Engineer: How does a binder cover exposed hydrophobic side chains while suiting the charged residues around them? That is the problem posed by this site on a polymerase beta nucleotidyltransferase domain-containing protein from Heliobacterium.

The target is: MDFYEIKEKSEPILKKYGIVRAYMFGSFARGEQKETSDVDLLIEYGGSKEKLSLFSFVELKEKLEESLQRKVDLTTEMGLTERIRNNVLRDRKLIFDLHEAFTHGNDQ

The starting 90-residue minibinder is: NDEGKIPIPKELLEEILRQLQEAFVILTSGVKLSLEEYRAMRDQLRRIRAILREARSEEGAYEARIAKTGVETLLRAAEEHVEEAEEEAQ

A model of the two together, with the target as the first chain:
Amino acid sequence: MDFYEIKEKSEPILKKYGIVRAYMFGSFARGEQKETSDVDLLIEYGGSKEKLSLFSFVELKEKLEESLQRKVDLTTEMGLTERIRNNVLRDRKLIFDLHEAFTHGNDQ
Amino acid sequence: NDEGKIPIPKELLEEILRQLQEAFVILTSGVKLSLEEYRAMRDQLRRIRAILREARSEEGAYEARIAKTGVETLLRAAEEHVEEAEEEAQ
Repeated sequence: MDFYEIKEKSEPILKKYGIVRAYMFGSFARGEQKETSDVDLLIEYGGSKEKLSLFSFVELKEKLEESLQRKVDLTTEMGLTERIRNNVLRDRKLIFDLHEAFTHGNDQ
Repeated sequence: NDEGKIPIPKELLEEILRQLQEAFVILTSGVKLSLEEYRAMRDQLRRIRAILREARSEEGAYEARIAKTGVETLLRAAEEHVEEAEEEAQ
């Protein structure tokens, strides 16, 4: 499983759960993943969705794990510690942006 | 195994979920806490995890499943914040 397969499988799930922007980081973003590597996602929750809740967050994690058949570690951009921020910003790759989806919806 | 364990009382599970939701909001919002506050959150999440581990698996209990997965996720985040705050206190 590579970056493009993760992007394709995650996009409909991220959209369904009200994510407005998501990045992949860590080993998968660097192309250094192993069979046991977690998928590390940085999500921006939000937009006009008012219900950021523990329930929807856990459901999203579980749906992504089911689709990708591996452990998914979800982190919010606002919740990042400074300790890991530089590594995340260096490695991250955009996998979903709701504004770009709407802007490019005419391409469909 | 679940032999000899008891189900989580519903009132206790509701309180656990309320506490987990509060921690979730704090840990995902960018609010910065003091070292003592992060340690208190970590320690409370550890107590919740212990309660959930000793409880019998709930038959069809969606909330118990959410709590079990949620506490592990939140505890990892809280531990990262404690580590960072401890370094800053040096």

Analyst: The binder's first and third helices meet the target's Leu54, Phe55, Phe57 and Val58, while the third also pairs with the target's charged Glu62, Asp73 and Arg83. Every structure and binding effect here is computed, not measured.

Engineer: Were the binder to carry Asp43 to Glu, how would it fare?

Analyst: Likely on par with the start, which remains the current lead. The position lies on the second helix, where neither acid makes lasting contact with the target.

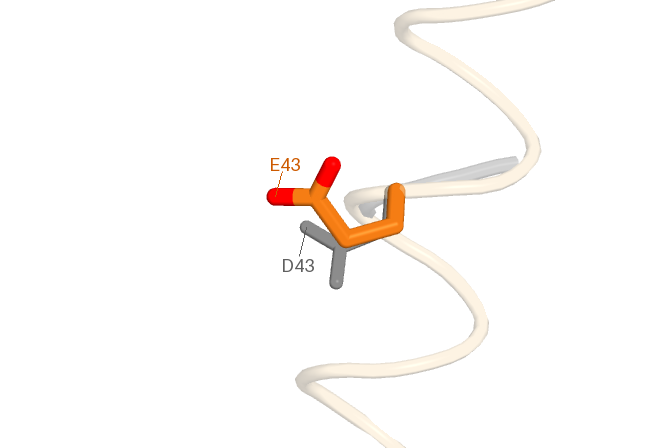
Asp43 to Glu, with the old side chain gray and the new orange; target residues, blue in close-ups, are too distant to appear. Each close-up shows one of several predicted models, with close polar atoms joined by dashes; the text follows the consensus of the predictions, so the two can differ.

Engineer: Does Gln21 to Phe make the binder less effective?

Analyst: Yes, far less, by prediction, so it is dropped. Glutamine on the first helix rests against target Leu54 and Phe55, whereas phenylalanine only grazes Leu54. The rigid ring apparently fits poorly despite its hydrophobic neighbours.

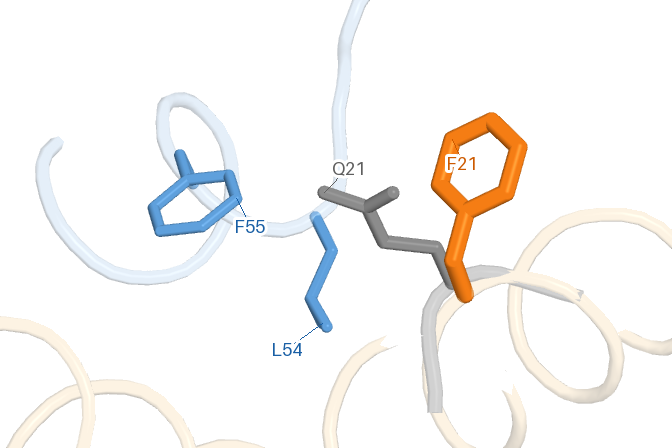
Gln21 to Phe, with target Leu54 and Phe55.

Engineer: Assume Phe24 to Gly is introduced. Is binding predicted to drop?

Analyst: Yes, steeply. This first-helix ring lies against target Leu52, Ser53, Leu54 and Phe57. The mutant cannot be placed reliably, but glycine presumably forfeits that packing and may loosen the helix.

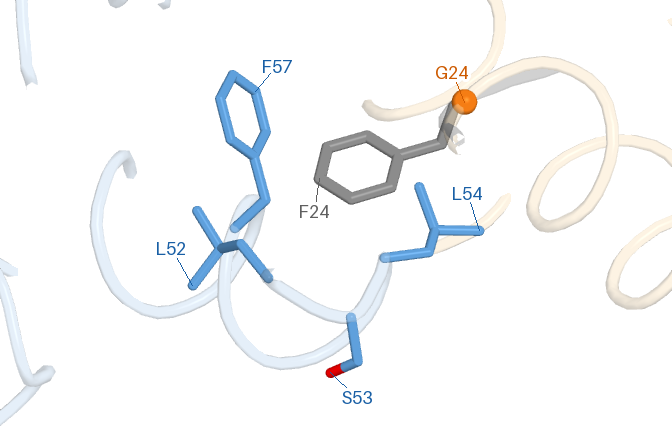
Phe24 to Gly, with target Leu52, Ser53, Leu54 and Phe57.

Engineer: Do Ile66 to Arg and Glu80 to Lys together favour or disfavour binding?

Analyst: They strongly disfavour predicted binding, and the mutant's placement is uncertain. On the third helix, Ile66 contacts target Leu54, Phe55 and Val58, while Glu80 skims target Thr81 and Ile84. Putting a charge into the hydrophobic patch is a plausible cause, though the two replacements are not separated.

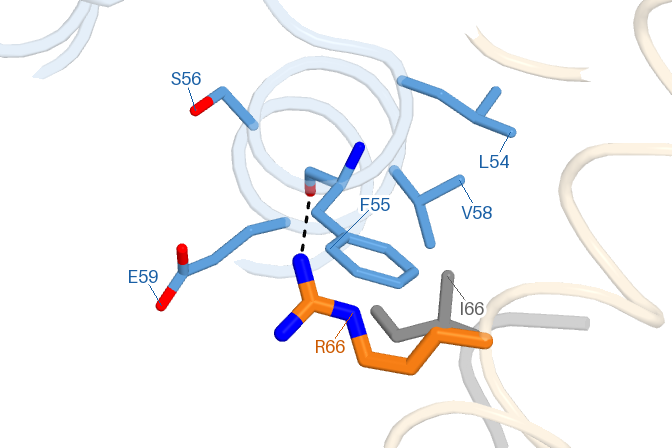
Ile66 to Arg, with target Leu54, Phe55 and Val58.

Engineer: If we introduce Ala77 to Trp, should we expect improvement?

Analyst: Yes, improvement is expected, and this mutant becomes the current lead. Alanine on the third helix has no stable target contact, while tryptophan reaches target Phe57. Its broad indole probably covers aromatic surface that a methyl group cannot.

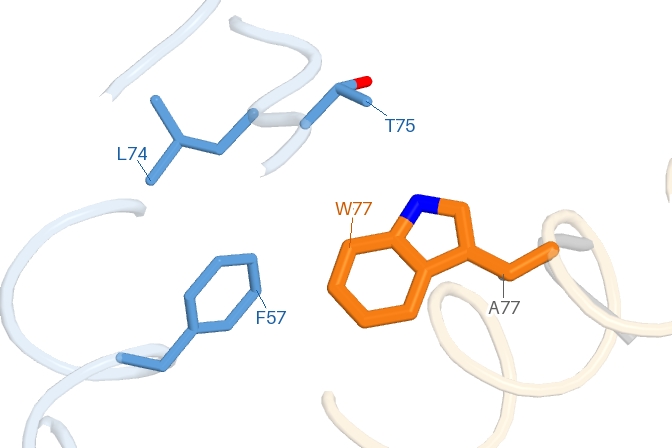
Ala77 to Trp, with target Phe57, Leu74 and Thr75.

Engineer: How would Gln21 to Glu with Thr73 to Ile fare against that lead?

Analyst: Likely better, and both join Trp77 in the current lead. Glu21 keeps glutamine's hydrogen bond to the target's Leu54 backbone and adds contact with Ser53. On the third helix, Ile73 retains threonine's contact with target Phe57 and also meets Lys61. Extra nonpolar surface may help, but neither replacement can take sole credit.

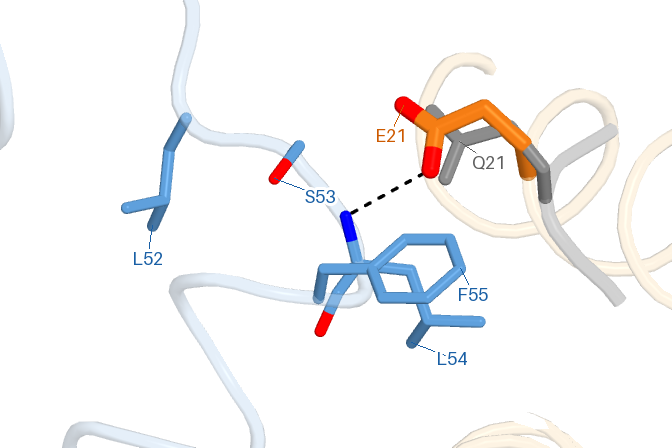
Gln21 to Glu, with target Ser53 and Leu54.

Engineer: Do Leu12 to Ala and Phe24 to Tyr render the binder less effective?

Analyst: No, it is predicted to be equally effective, so the lead stands. Position 12, on the first helix, has no steady target contact either way. Tyr24 keeps the ring's packing and hydrogen-bonds to target Tyr45 and the Leu52 backbone. Binder Thr28 gains a hydrogen bond to target Lys51, but packing lost at binder Leu20, Glu21 and Thr28 may offset these gains.

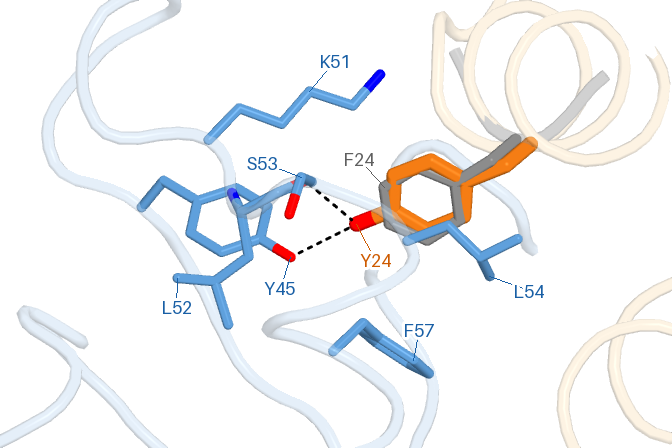
Phe24 to Tyr, with target Tyr45, Leu52 and Phe57.

Engineer: Assume Phe24 to Tyr comes with Tyr62 to Arg instead. Does predicted binding drop?

Analyst: No, it is predicted to stay level, and neither is kept. Tyr24 makes the same new hydrogen bonds. On the third helix, Arg62 still lies against target Phe55 and replaces tyrosine's hydrogen bond to Glu59 with a salt bridge.

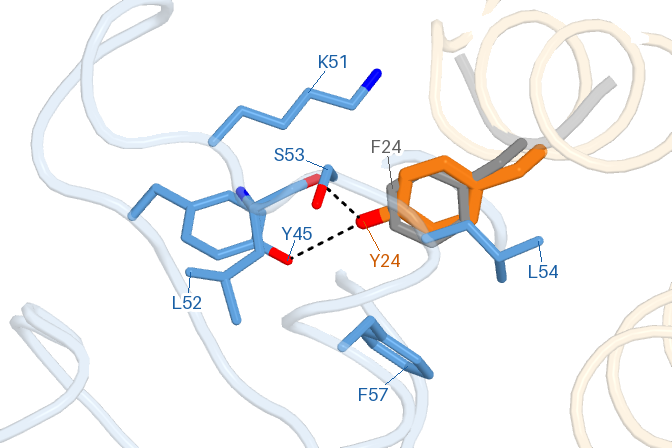
Phe24 to Tyr, with target Tyr45, Lys51 and Leu52.

Engineer: Comment on whether Leu20 to Asn with Glu83 to Lys favours binding.

Analyst: The pair is predicted neither to help nor to hurt. Asn20, on the first helix, loses most of leucine's contact with target Leu54. Lys83, on the third, swaps a salt bridge with target Arg83 for contact between like charges. Binder Glu80 takes over that bridge, which may compensate.

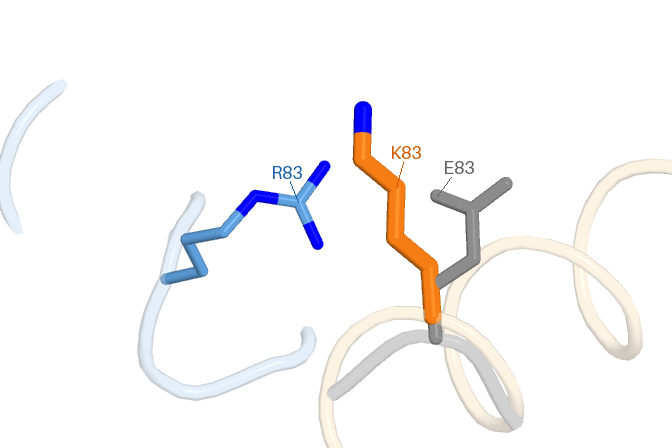
Binder Glu83 to Lys, with target Arg83.

Engineer: Should we expect improvement from Tyr62 to Arg alone?

Analyst: No, expect no meaningful change. Both side chains touch target Phe55, and the hydrogen bond to Glu59 again becomes a salt bridge. Pairing charges means shedding some of their water, which may cancel the benefit.

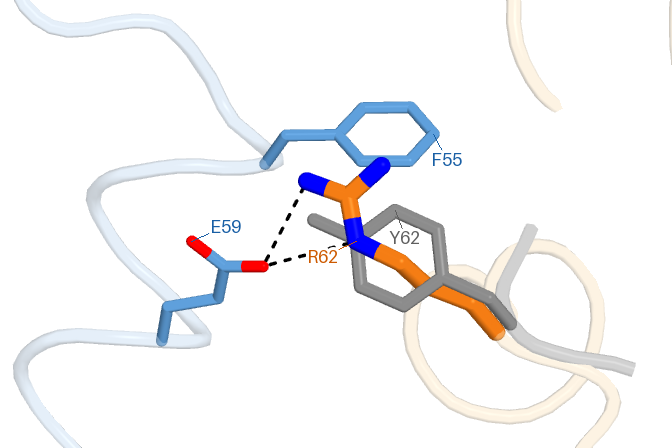
Tyr62 to Arg, with target Phe55 and Glu59.

Engineer: Were the binder to carry Leu20 to Val and Trp77 to Leu, how would it fare?

Analyst: Likely worse than the current lead. Val20 preserves contact with target Leu54, but Leu77 loses target Phe57 and merely brushes Gly79. Given tryptophan's earlier benefit on its own, losing its reach is the likelier cause, although valine may contribute.

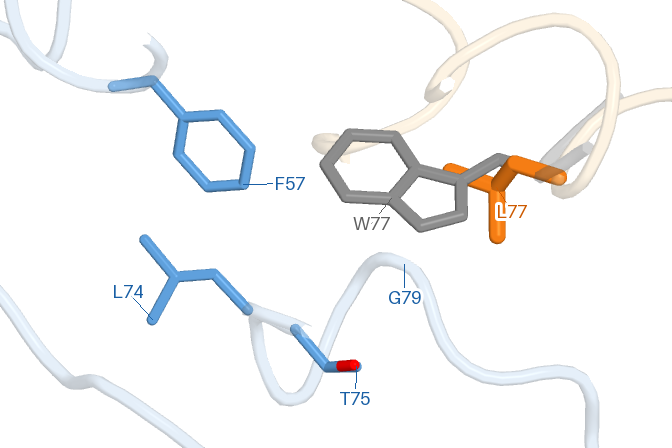
Trp77 to Leu, with target Phe57 and Gly79.

Engineer: Does Phe24 to Tyr by itself make the binder less effective?

Analyst: No, it is modelled as equally effective. The ring keeps its packing, reaches target Lys51, and again bonds to Tyr45 and the Leu52 backbone. Meanwhile binder Leu20 leaves target Leu54, and binder Glu21 leaves target Ser53, suggesting an even trade.

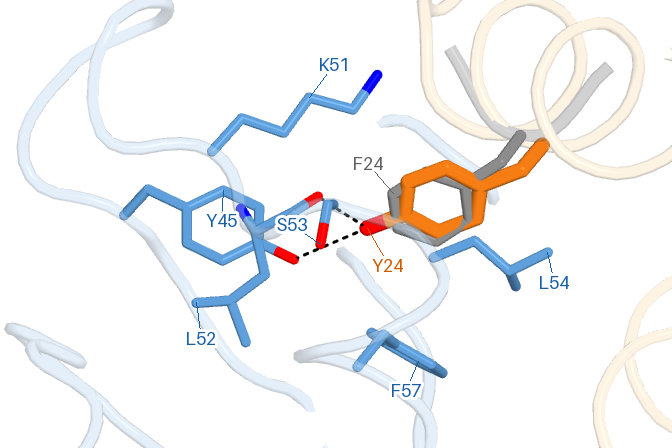
Phe24 to Tyr, with target Tyr45, Lys51, Leu52 and Leu54.

Engineer: Assume Arg76 to Lys. Is binding predicted to fall?

Analyst: No, it is predicted to hold level. Either residue forms a salt bridge from the third helix to target Asp73, so the positive charge seems to matter more than its shape.

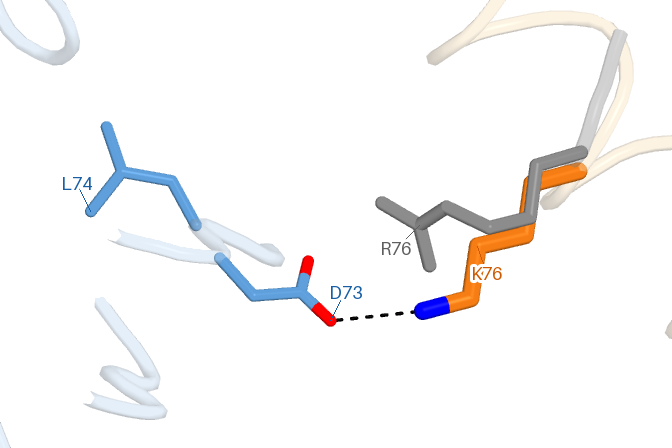
Arg76 to Lys, with target Asp73 and Leu74.

Engineer: Does Ile66 to Met favour or disfavour binding?

Analyst: Neither, by prediction. Methionine keeps isoleucine's contacts with target Phe55 and Val58 and extends to Glu59, while binder Phe24 loses touch with target Leu52. Another nonpolar chain of similar size appears to serve as well.

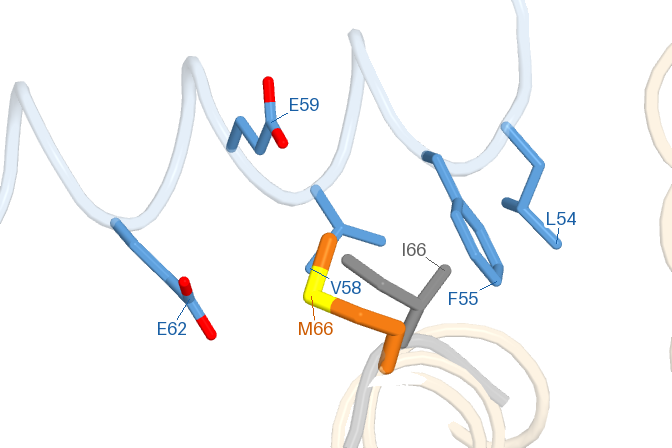
Ile66 to Met, with target Phe55, Val58 and Glu59.

Engineer: If we introduce Phe24 to His and Leu27 to Ala, should the binder improve?

Analyst: No, expect little change. His24 still covers target Ser53, Leu54 and Phe57, and trades packing against Leu52 for a hydrogen bond to its backbone. Position 27, on the first helix, hardly meets the target either way. Binder Gly30 loses its backbone bond to target Met78, and binder Trp77 leaves Phe57. Other contacts appear, but do not clearly explain why those losses are tolerated.

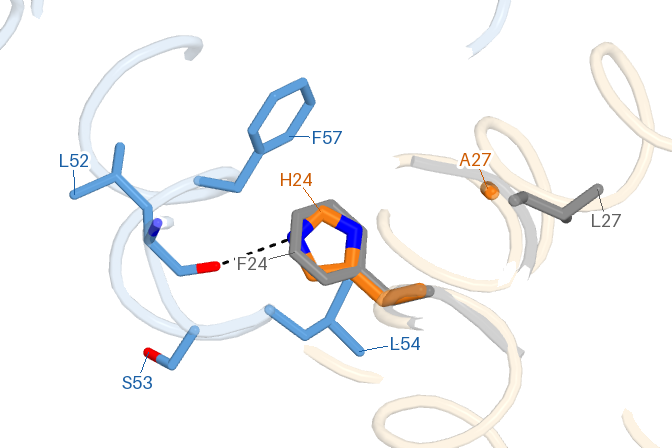
Phe24 to His and Leu27 to Ala, with target Leu52, Ser53, Leu54 and Phe57.

Engineer: How would a mutant with Ile66 to Met and Ile73 to Ala fare?

Analyst: Likely worse than the current lead. Met66 still contacts target Phe55 and Val58, but Ala73 loses target Lys61 and scarcely reaches Phe57. Since methionine alone is neutral, the shortened side chain at 73 is the probable cause.

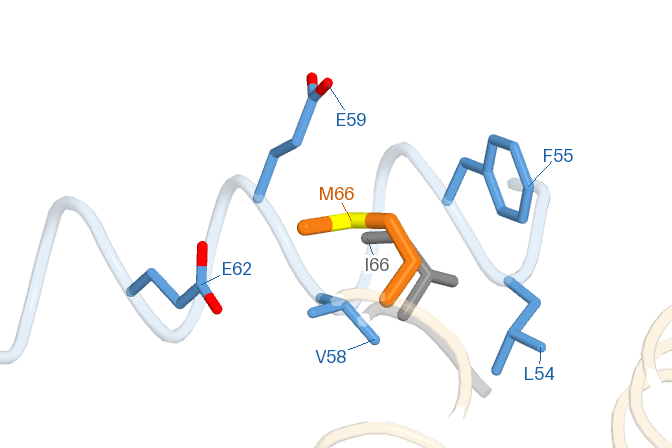
Ile66 to Met, with target Phe55 and Val58.

Engineer: Do Leu20 to Phe and Arg76 to Lys render the binder less effective?

Analyst: No, predicted binding is about equal. Phe20 meets target Leu54 as leucine does, and Lys76 preserves the bridge to target Asp73. The larger residue at 20 finds no new partner, and binder Phe24 loses contact with target Leu52.

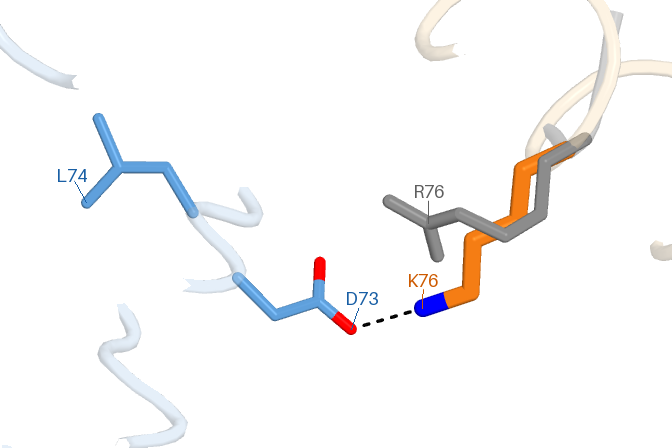
Arg76 to Lys, with target Asp73 and Leu74.

Engineer: Assume Thr69 to Met and Glu84 to Tyr. Is binding predicted to drop?

Analyst: No, it is predicted to stay level. Both sit on the third helix. Met69 adds target Lys61 and Glu62 to threonine's contact with Val58. Tyr84 lies against target Thr81, Glu82 and now Arg83, but gives up glutamate's hydrogen bonds to the backbone of the latter two. Added packing may balance the lost bonds.

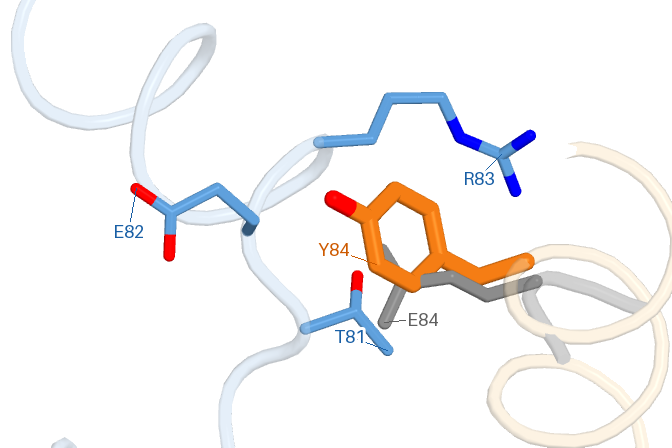
Glu84 to Tyr, with target Thr81, Glu82 and Arg83.

Engineer: Which design is best overall?

Analyst: The current lead, carrying Gln21 to Glu, Thr73 to Ile and Ala77 to Trp. It is predicted to bind better than the start, with a confidently modelled interface.

Its sequence is: NDEGKIPIPKELLEEILRQLEEAFVILTSGVKLSLEEYRAMRDQLRRIRAILREARSEEGAYEARIAKTGVEILLRWAEEHVEEAEEEAQ

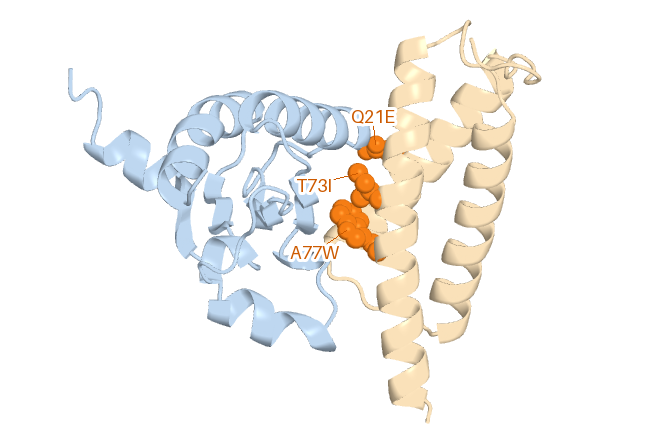
The final complex, with the target pale blue, the binder pale orange and side chains that differ from the start as orange spheres.

Engineer: What does this target want from a binder?

Analyst: The predictions favour covering the target's Leu54, Phe55, Phe57 and Val58. On the binder, that means a ring at 24, where Phe, Tyr and apparently His serve, Ile or Met at 66, and substantial nonpolar side chains toward Phe57, namely Ile73 and Trp77. At 21 they favour Glu or Gln, which can hydrogen-bond to the target's backbone.

The rim is more permissive, accepting Tyr or Arg at binder position 62 and Arg or Lys at 76, and extra polar contacts need not improve predicted binding. The predictions argue against Gly at 24 and Phe at 21 and, less directly because the replacements are paired, against Arg at 66, Ala at 73 and Leu at 77.